# Fitting a nanobody to a bacterial flavodoxin-like domain

How can a binder cover a surface where greasy side chains sit among charged ones, across helix, loop and strand? This site on a bacterial flavodoxin-like domain-containing protein poses that problem to a nanobody. Every structure here is predicted, and every binding outcome is computed from those structures rather than measured.

Target: MRIAIVYAQKQKSPVSEAIKALARGMESMGHRIDLLDAWTDDGVRLPGYEYIVIAAETVSLFGGRLPEALPKVLSNASSLVGKKSAAFLVKTTPWTTKAMTNLMRVMEKEGMFVNWSDIIINSEQAEALGKRIGA

Starting nanobody: QVQLQESGGGLVQPGGSLRLSCAASGSTSGIYILGWYRQDPGKGRELVALIFSSGRAGYAGSVKGRFTISRDNAKNTVYLEMSSLKPEDTAVYYCNALVRISSTFMEEFWGQGTQVTVSS

The two are predicted to dock like this:
Amino acid sequence: MRIAIVYAQKQKSPVSEAIKALARGMESMGHRIDLLDAWTDDGVRLPGYEYIVIAAETVSLFGGRLPEALPKVLSNASSLVGKKSAAFLVKTTPWTTKAMTNLMRVMEKEGMFVNWSDIIINSEQAEALGKRIGA
Amino acid sequence: QVQLQESGGGLVQPGGSLRLSCAASGSTSGIYILGWYRQDPGKGRELVALIFSSGRAGYAGSVKGRFTISRDNAKNTVYLEMSSLKPEDTAVYYCNALVRISSTFMEEFWGQGTQVTVSS
């Protein structure tokens, strides 16, 4: 599949090793992967992908708040209604339940068809998750 | 296991209206998304509308403003109210359910389809 990983790190920064490992896992299964930084990408190409992976961090230790770049990049797409998607939370705090709820709500607002939700805890596990996409 | 049964399809003139229904039975407690897809001969299934367990709905651009999706959670039934029907709406309409089967994974289930034909 042609897959976009939209990564929304706490702030604009170089892509983390965990996100690169996720992409490697998917590429090892024959998928074509584009990494899109939520802070810099306009999201216009997102409807053209067969599958969309959101990989988000929280912006603080508490409250489950997501980077504001994430809802912005998704809203710029012409339509993501019914787009098959995964919701991945990159664990940076112990408060993962609220953060995942917020992530699902952001994607739900765009009508995205979220068929997988999971927590990324490290690079090895991220690569393993990548190998399961499309399986 | 979730079983989906569509009803309400038929023949209608351009500009007409139909209401599709889809009843879900079986292990229905995990249903997250209910939706309608349609398929022309020789083409893939395309999304028409979906509705989340929260009640939020989404529509394909080609049907926005003409079709309305709704759900009755007590009856485990999803509806598609179709109005201002056009010949290009002619298709087999399929009910679809996305069901949470674990904390992380979900599974799709499909109905058998119901024919909608719009012609004068």

Numbering is sequential along each chain, not by an antibody scheme. CDR1, CDR2 and CDR3 are the nanobody's binding loops, and all mutations are in the nanobody.

## Trial 1: R56I

R56 in CDR2 lies against target E108 and K109. Does R56I give better predicted affinity than the starting design has?

Prediction: No, far poorer affinity. The variant cannot be placed reliably on the target. Isoleucine probably lacks the reach and positive charge that suit arginine to acidic target E108.

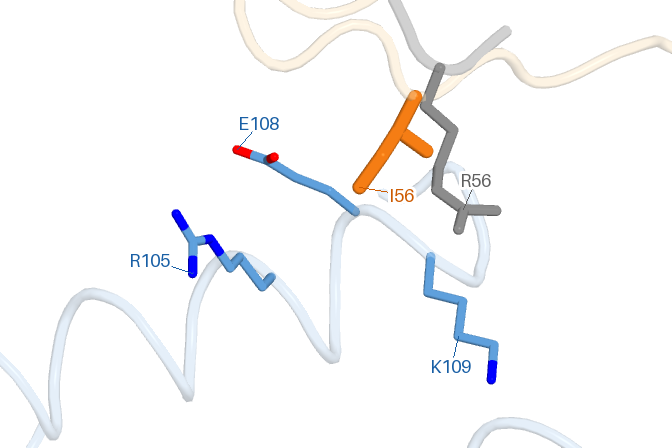
R56I near target R105, E108 and K109, with the old side chain gray, the new one orange and target residues blue. Here and below, any dashes link polar atoms that lie close in one sampled model; the text goes by what most predictions agree on, which may be fewer bonds.

## Trial 2: R100S

R100 in CDR3 only grazes target M104 and S117. Would you expect R100S to help the binder engage?

Prediction: No, it should greatly hinder engagement. No dependable binding arrangement emerges, a loss that arginine's slight contacts do not explain.

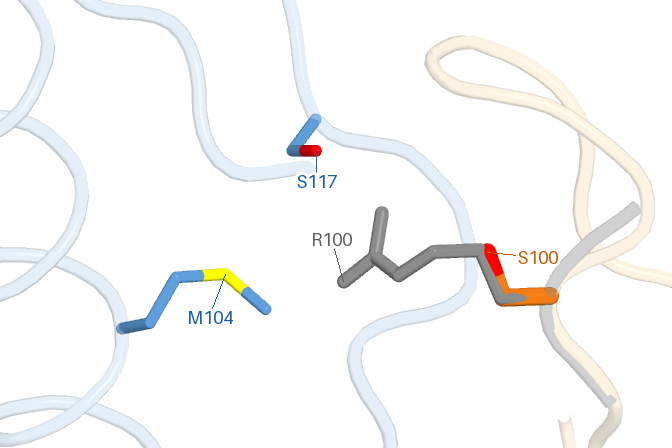
R100S overlaid on the earlier pose, beside target M104 and S117.

## Trial 3: Y32R

Y32 in CDR1 rests on M104 in a target helix. How does Y32R fare against the best design so far?

Prediction: It fares far worse, and its position on the target is uncertain. An aromatic ring likely suits the nonpolar methionine better than a flexible, charged chain does.

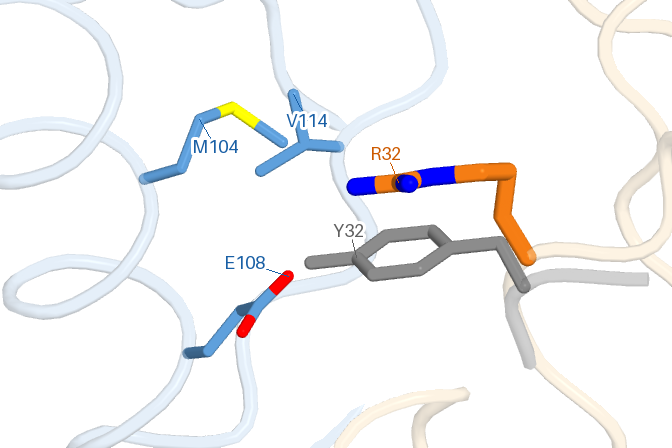
Y32R beside target M104, E108 and V114.

## Trial 4: Y32M, F52Q and R56L

Binder Y32 meets target M104. In CDR2, F52 covers target E108 and G111, and R56 meets target E108 and K109. Do Y32M, F52Q and R56L improve predicted affinity?

Prediction: No, far poorer affinity, with no convincing complex. Losing both rings and a charge may strip away too much, though no mutation can be singled out.

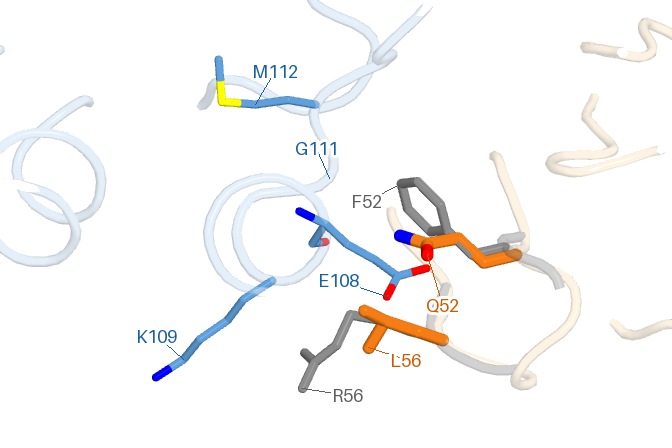
F52Q and R56L overlaid on the earlier pose, near target E108, K109, G111 and M112.

## Trial 5: E108Q

The binder's own E108, in CDR3, forms a salt bridge with target K84 and leans on target F113. Would you expect E108Q to help?

Prediction: No, it should hinder engagement. Glutamine keeps the F113 contact but loses the salt bridge. Because the side chains are similar in shape, the missing charge is the likely cause.

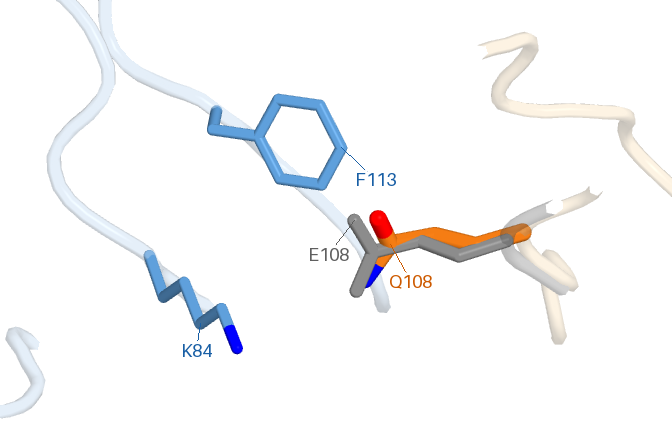
Binder E108Q beside target K84 and F113.

## Trial 6: F52L, G58I and T104L

In CDR2, F52 covers target E108 and G111, while G58 brushes target V81. In CDR3, T104 touches target S117 and D118, bonding backbone to backbone with S117. How does the variant with F52L, G58I and T104L fare?

Prediction: It fares far worse and finds no reliable placement. The lost ring or the added bulk could be responsible.

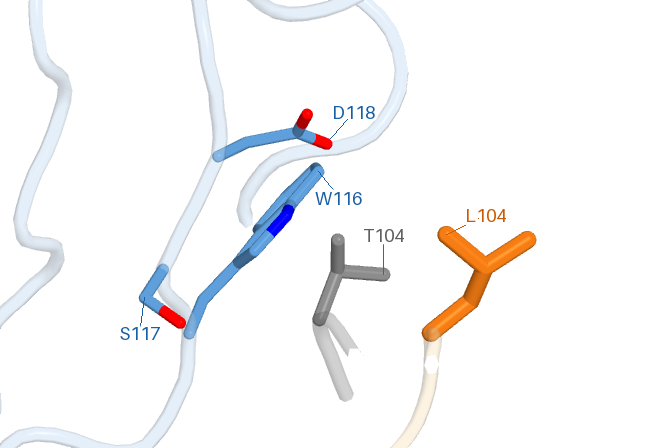
T104L overlaid on the earlier pose, beside target W116, S117 and D118.

## Trial 7: I33V, F52W and R56K

I33 in CDR1 contacts target F113. Binder F52 and R56 share target E108 and reach G111 and K109, respectively. Do I33V, F52W and R56K give better predicted affinity?

Prediction: No, poorer affinity. Each replacement keeps its partners, and framework L50 now meets target F113, so the contacts do not explain the decline.

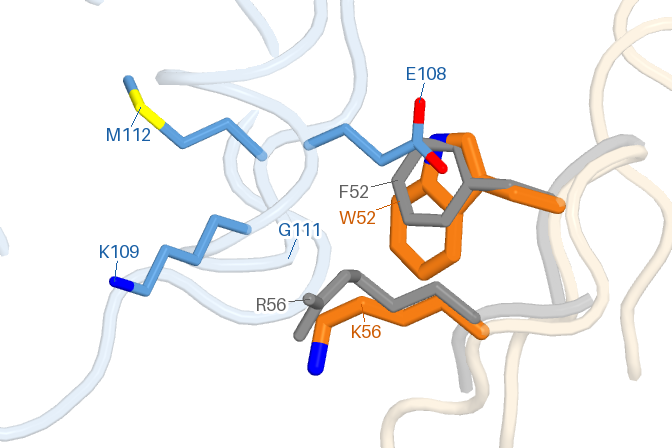
F52W and R56K near target E108, K109, G111 and M112.

## Trial 8: Y32N

Binder Y32 sits against target M104. Would you expect Y32N to help engagement?

Prediction: No, it should hinder it severely, leaving no trustworthy complex. Small, polar asparagine presumably cannot replace the ring's broad face any more than arginine can.

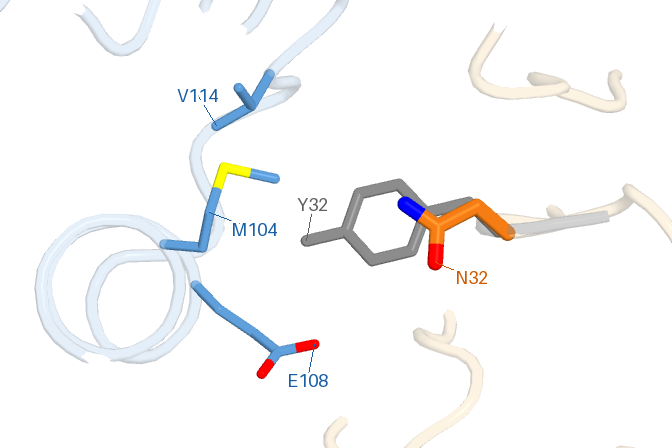
Y32N overlaid on the earlier pose, near target M104, E108 and V114.

## Trial 9: Y59H

Y59 in CDR2 makes glancing contact with V81 in a target loop. How does Y59H compare with the best design so far?

Prediction: It fares about equally and is not kept. Histidine also just skims V81, suggesting that this position contributes little.

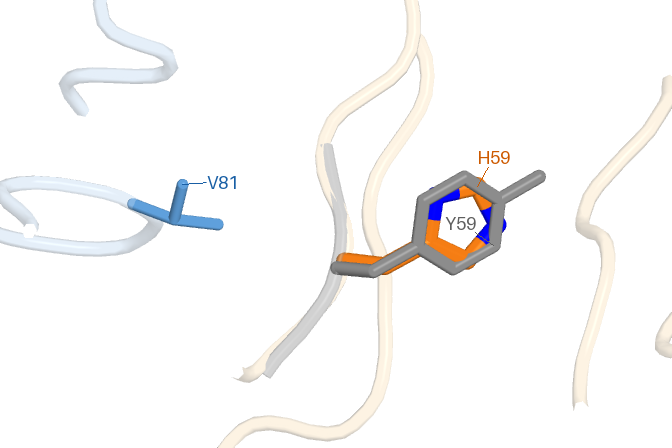
Y59H beside target V81.

## Trial 10: G58N

Binder G58 scarcely reaches target V81. Does G58N give better predicted affinity?

Prediction: No, poorer affinity. Asparagine presses against target V81 and G111, and binder L50 gains contact with target F113. These gains do not explain the result, though burying a polar amide or losing glycine's backbone freedom may carry a cost.

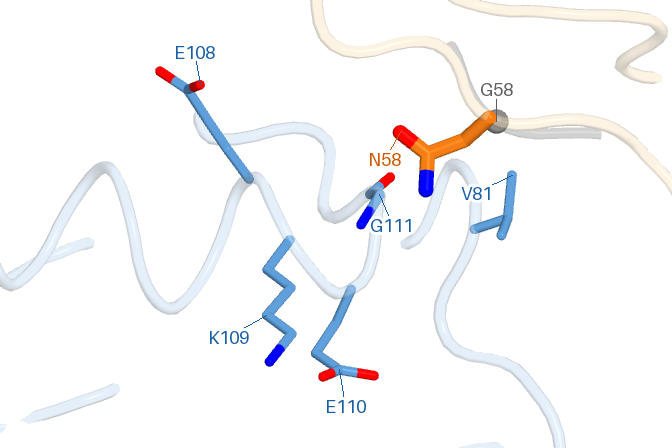
G58N near target V81, E108, K109, E110 and G111.

## Trial 11: Y32T, S54Y and L98A

Binder Y32 touches target M104, S54 in CDR2 hydrogen-bonds to target E108, and L98 in CDR3 nestles against target F113 and N115. Would you expect Y32T, S54Y and L98A to help?

Prediction: No, they should greatly hinder engagement. The binder has no clear placement, perhaps because it loses packing while gaining bulk elsewhere. The starting design remains the best so far.

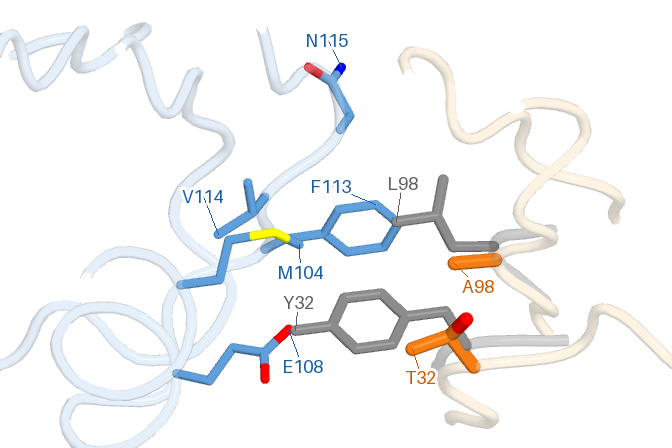
L98A and Y32T near target M104, E108, F113 and N115.

## Trial 12: F52Y

Binder F52 lies over target E108 and G111, where a helix gives way to a loop. How does F52Y fare?

Prediction: It fares better and becomes the best design so far. Tyrosine preserves the packing and hydrogen-bonds to the backbone of target G111 and M112, although binder S54 loses its bond to target E108. The hydroxyl seems to anchor a ring that already fits.

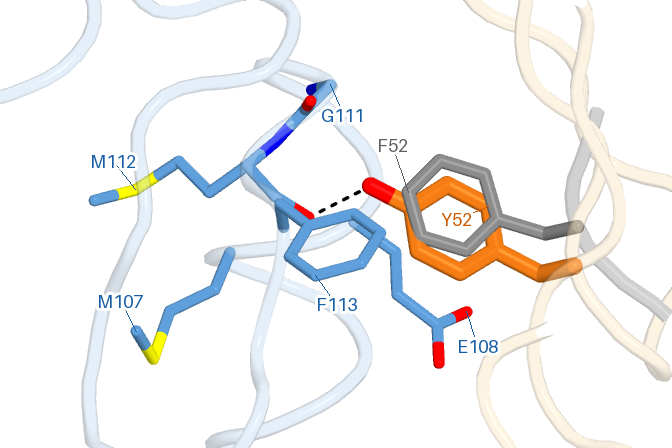
F52Y among target M107, E108, G111, M112 and F113.

## Trial 13: G30N

G30 in CDR1 has no consistent contact with the target. Does G30N give better predicted affinity than the F52Y design has?

Prediction: No, about equal affinity, probably because asparagine finds no lasting partner either. It is not adopted in this trial.

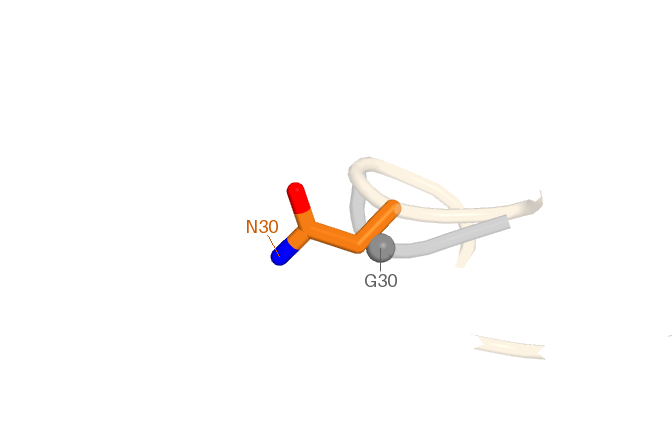
G30N, with no target residue near enough to draw.

## Trial 14: L98F, T104S and E108D

In CDR3, L98 meets target F113 and N115, and T104 meets target D118. Binder E108 pairs with target K84 and touches F113. Would you expect L98F, T104S and E108D to help?

Prediction: No, they should hinder engagement badly. No credible complex forms. Shorter aspartate may miss the lysine, or phenylalanine may crowd its neighbors, but the effects cannot be separated.

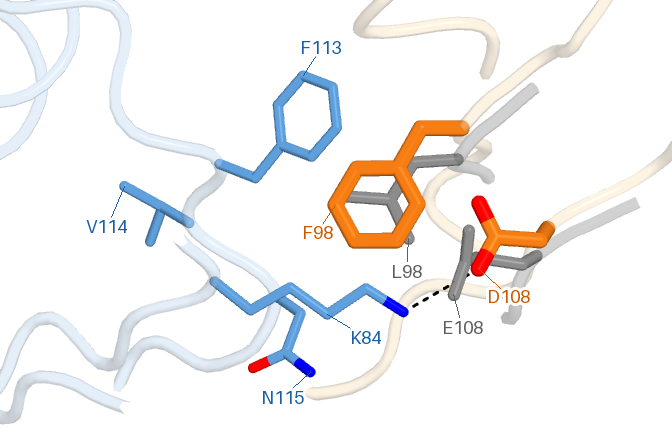
Binder L98F and E108D near target K84, F113, V114 and N115.

## Trial 15: Y52K

Binder Y52 covers target E108 and G111 and bonds to the backbone of G111 and M112. How does Y52K fare against the best design so far?

Prediction: It fares far worse, with no settled position on the target. A positive charge near target E108 apparently cannot substitute for the ring and its hydroxyl.

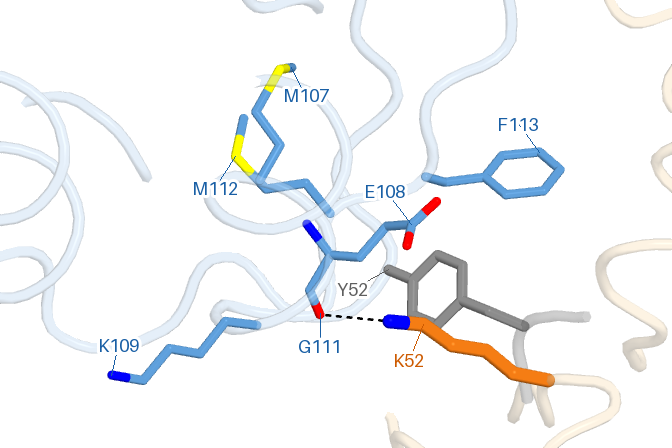
Y52K near target E108, K109, G111 and M112.

## Trial 16: G30N, S103G and M106G

Binder G30 has no regular target partner. In CDR3, S103 grazes target S117, and M106 rests on target N115. Do G30N, S103G and M106G improve predicted affinity?

Prediction: Yes, far better affinity, and all three join F52Y in the best design so far. G103 makes backbone hydrogen bonds to target R132 and the S117 backbone, while G106 pairs with the backbone of target N115. Binder I101 now touches target N115 and also bonds backbone to backbone with S117. Binder S54 regains its bond to target E108, and T104 leaves target D118.

The glycines may let CDR3 bend close enough to pair along the target strand. G30N alone changes little, which points toward the glycines without distinguishing between them.

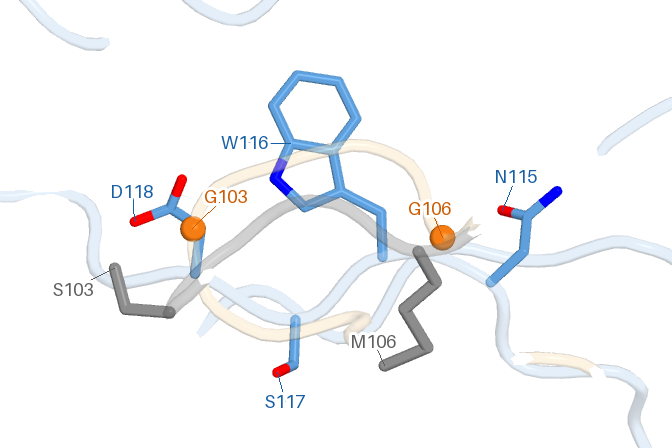
S103G and M106G beside target N115, W116, S117 and D118, with the old binder overlaid on the new pose.

## Trial 17: S54G, I101N and G103K

Binder S54 hydrogen-bonds to target E108. Binder I101 and G103 pair with the target S117 backbone, I101 also touching target N115 and G103 bonding to target R132. Would you expect S54G, I101N and G103K to help?

Prediction: No, they should hinder engagement, and they are not kept. G54 and N101 lose steady contact, while K103 retains only its backbone bond to target R132. Disrupted strand pairing plausibly contributes, as may the missing serine hydroxyl.

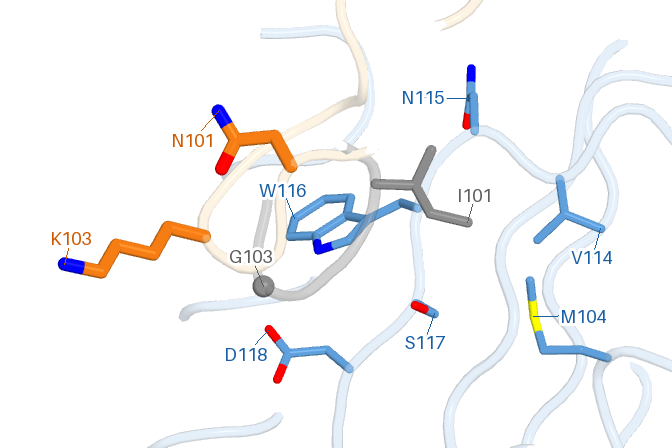
G103K and I101N near target M104, N115, W116 and S117.

## What this target wants from a binder

The best design overall carries G30N, F52Y, S103G and M106G. Its interface is modelled with confidence, and it is predicted to bind far better than the start.

Final nanobody: QVQLQESGGGLVQPGGSLRLSCAASGSTSNIYILGWYRQDPGKGRELVALIYSSGRAGYAGSVKGRFTISRDNAKNTVYLEMSSLKPEDTAVYYCNALVRISGTFGEEFWGQGTQVTVSS

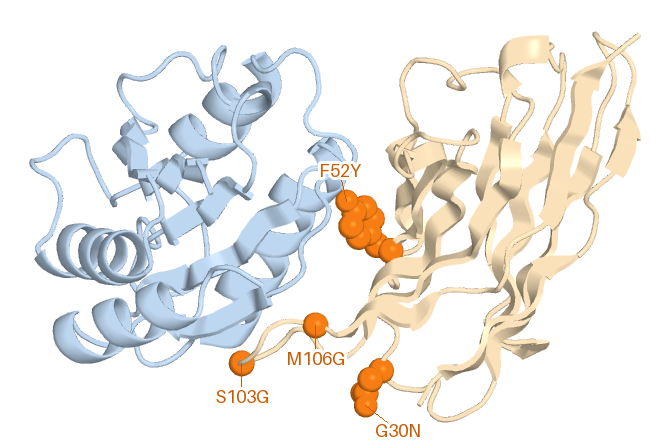
The final complex, with the target pale blue, the binder pale orange and side chains that differ from the start as orange spheres.

Along the target helix and following loop, the predictions favor tyrosines at binder positions 32 and 52. In the final model, Y32 covers target M104 and hydrogen-bonds to target E108, while Y52 bonds to the loop backbone. Small, polar S54 and long, positive R56 complete the binder's hold on target E108.

Around target F113, they favor aliphatic I33 and L98, though these change only in combinations, and a binder glutamate at 108 to pair with target K84. Beside target N115 and S117, they favor backbone pairing through binder I101, G103 and G106. Binder F105 lies against target Y51, N115, W116 and I133, and framework L47 against target V81, but neither is tested.

The predictions argue against removing the ring at binder position 32 or 52, neutralizing R56, R100 or E108, or enlarging G58. They also counsel against judging by contacts alone, since R100 appears important while hardly meeting the target, and N58 touches more yet fares worse.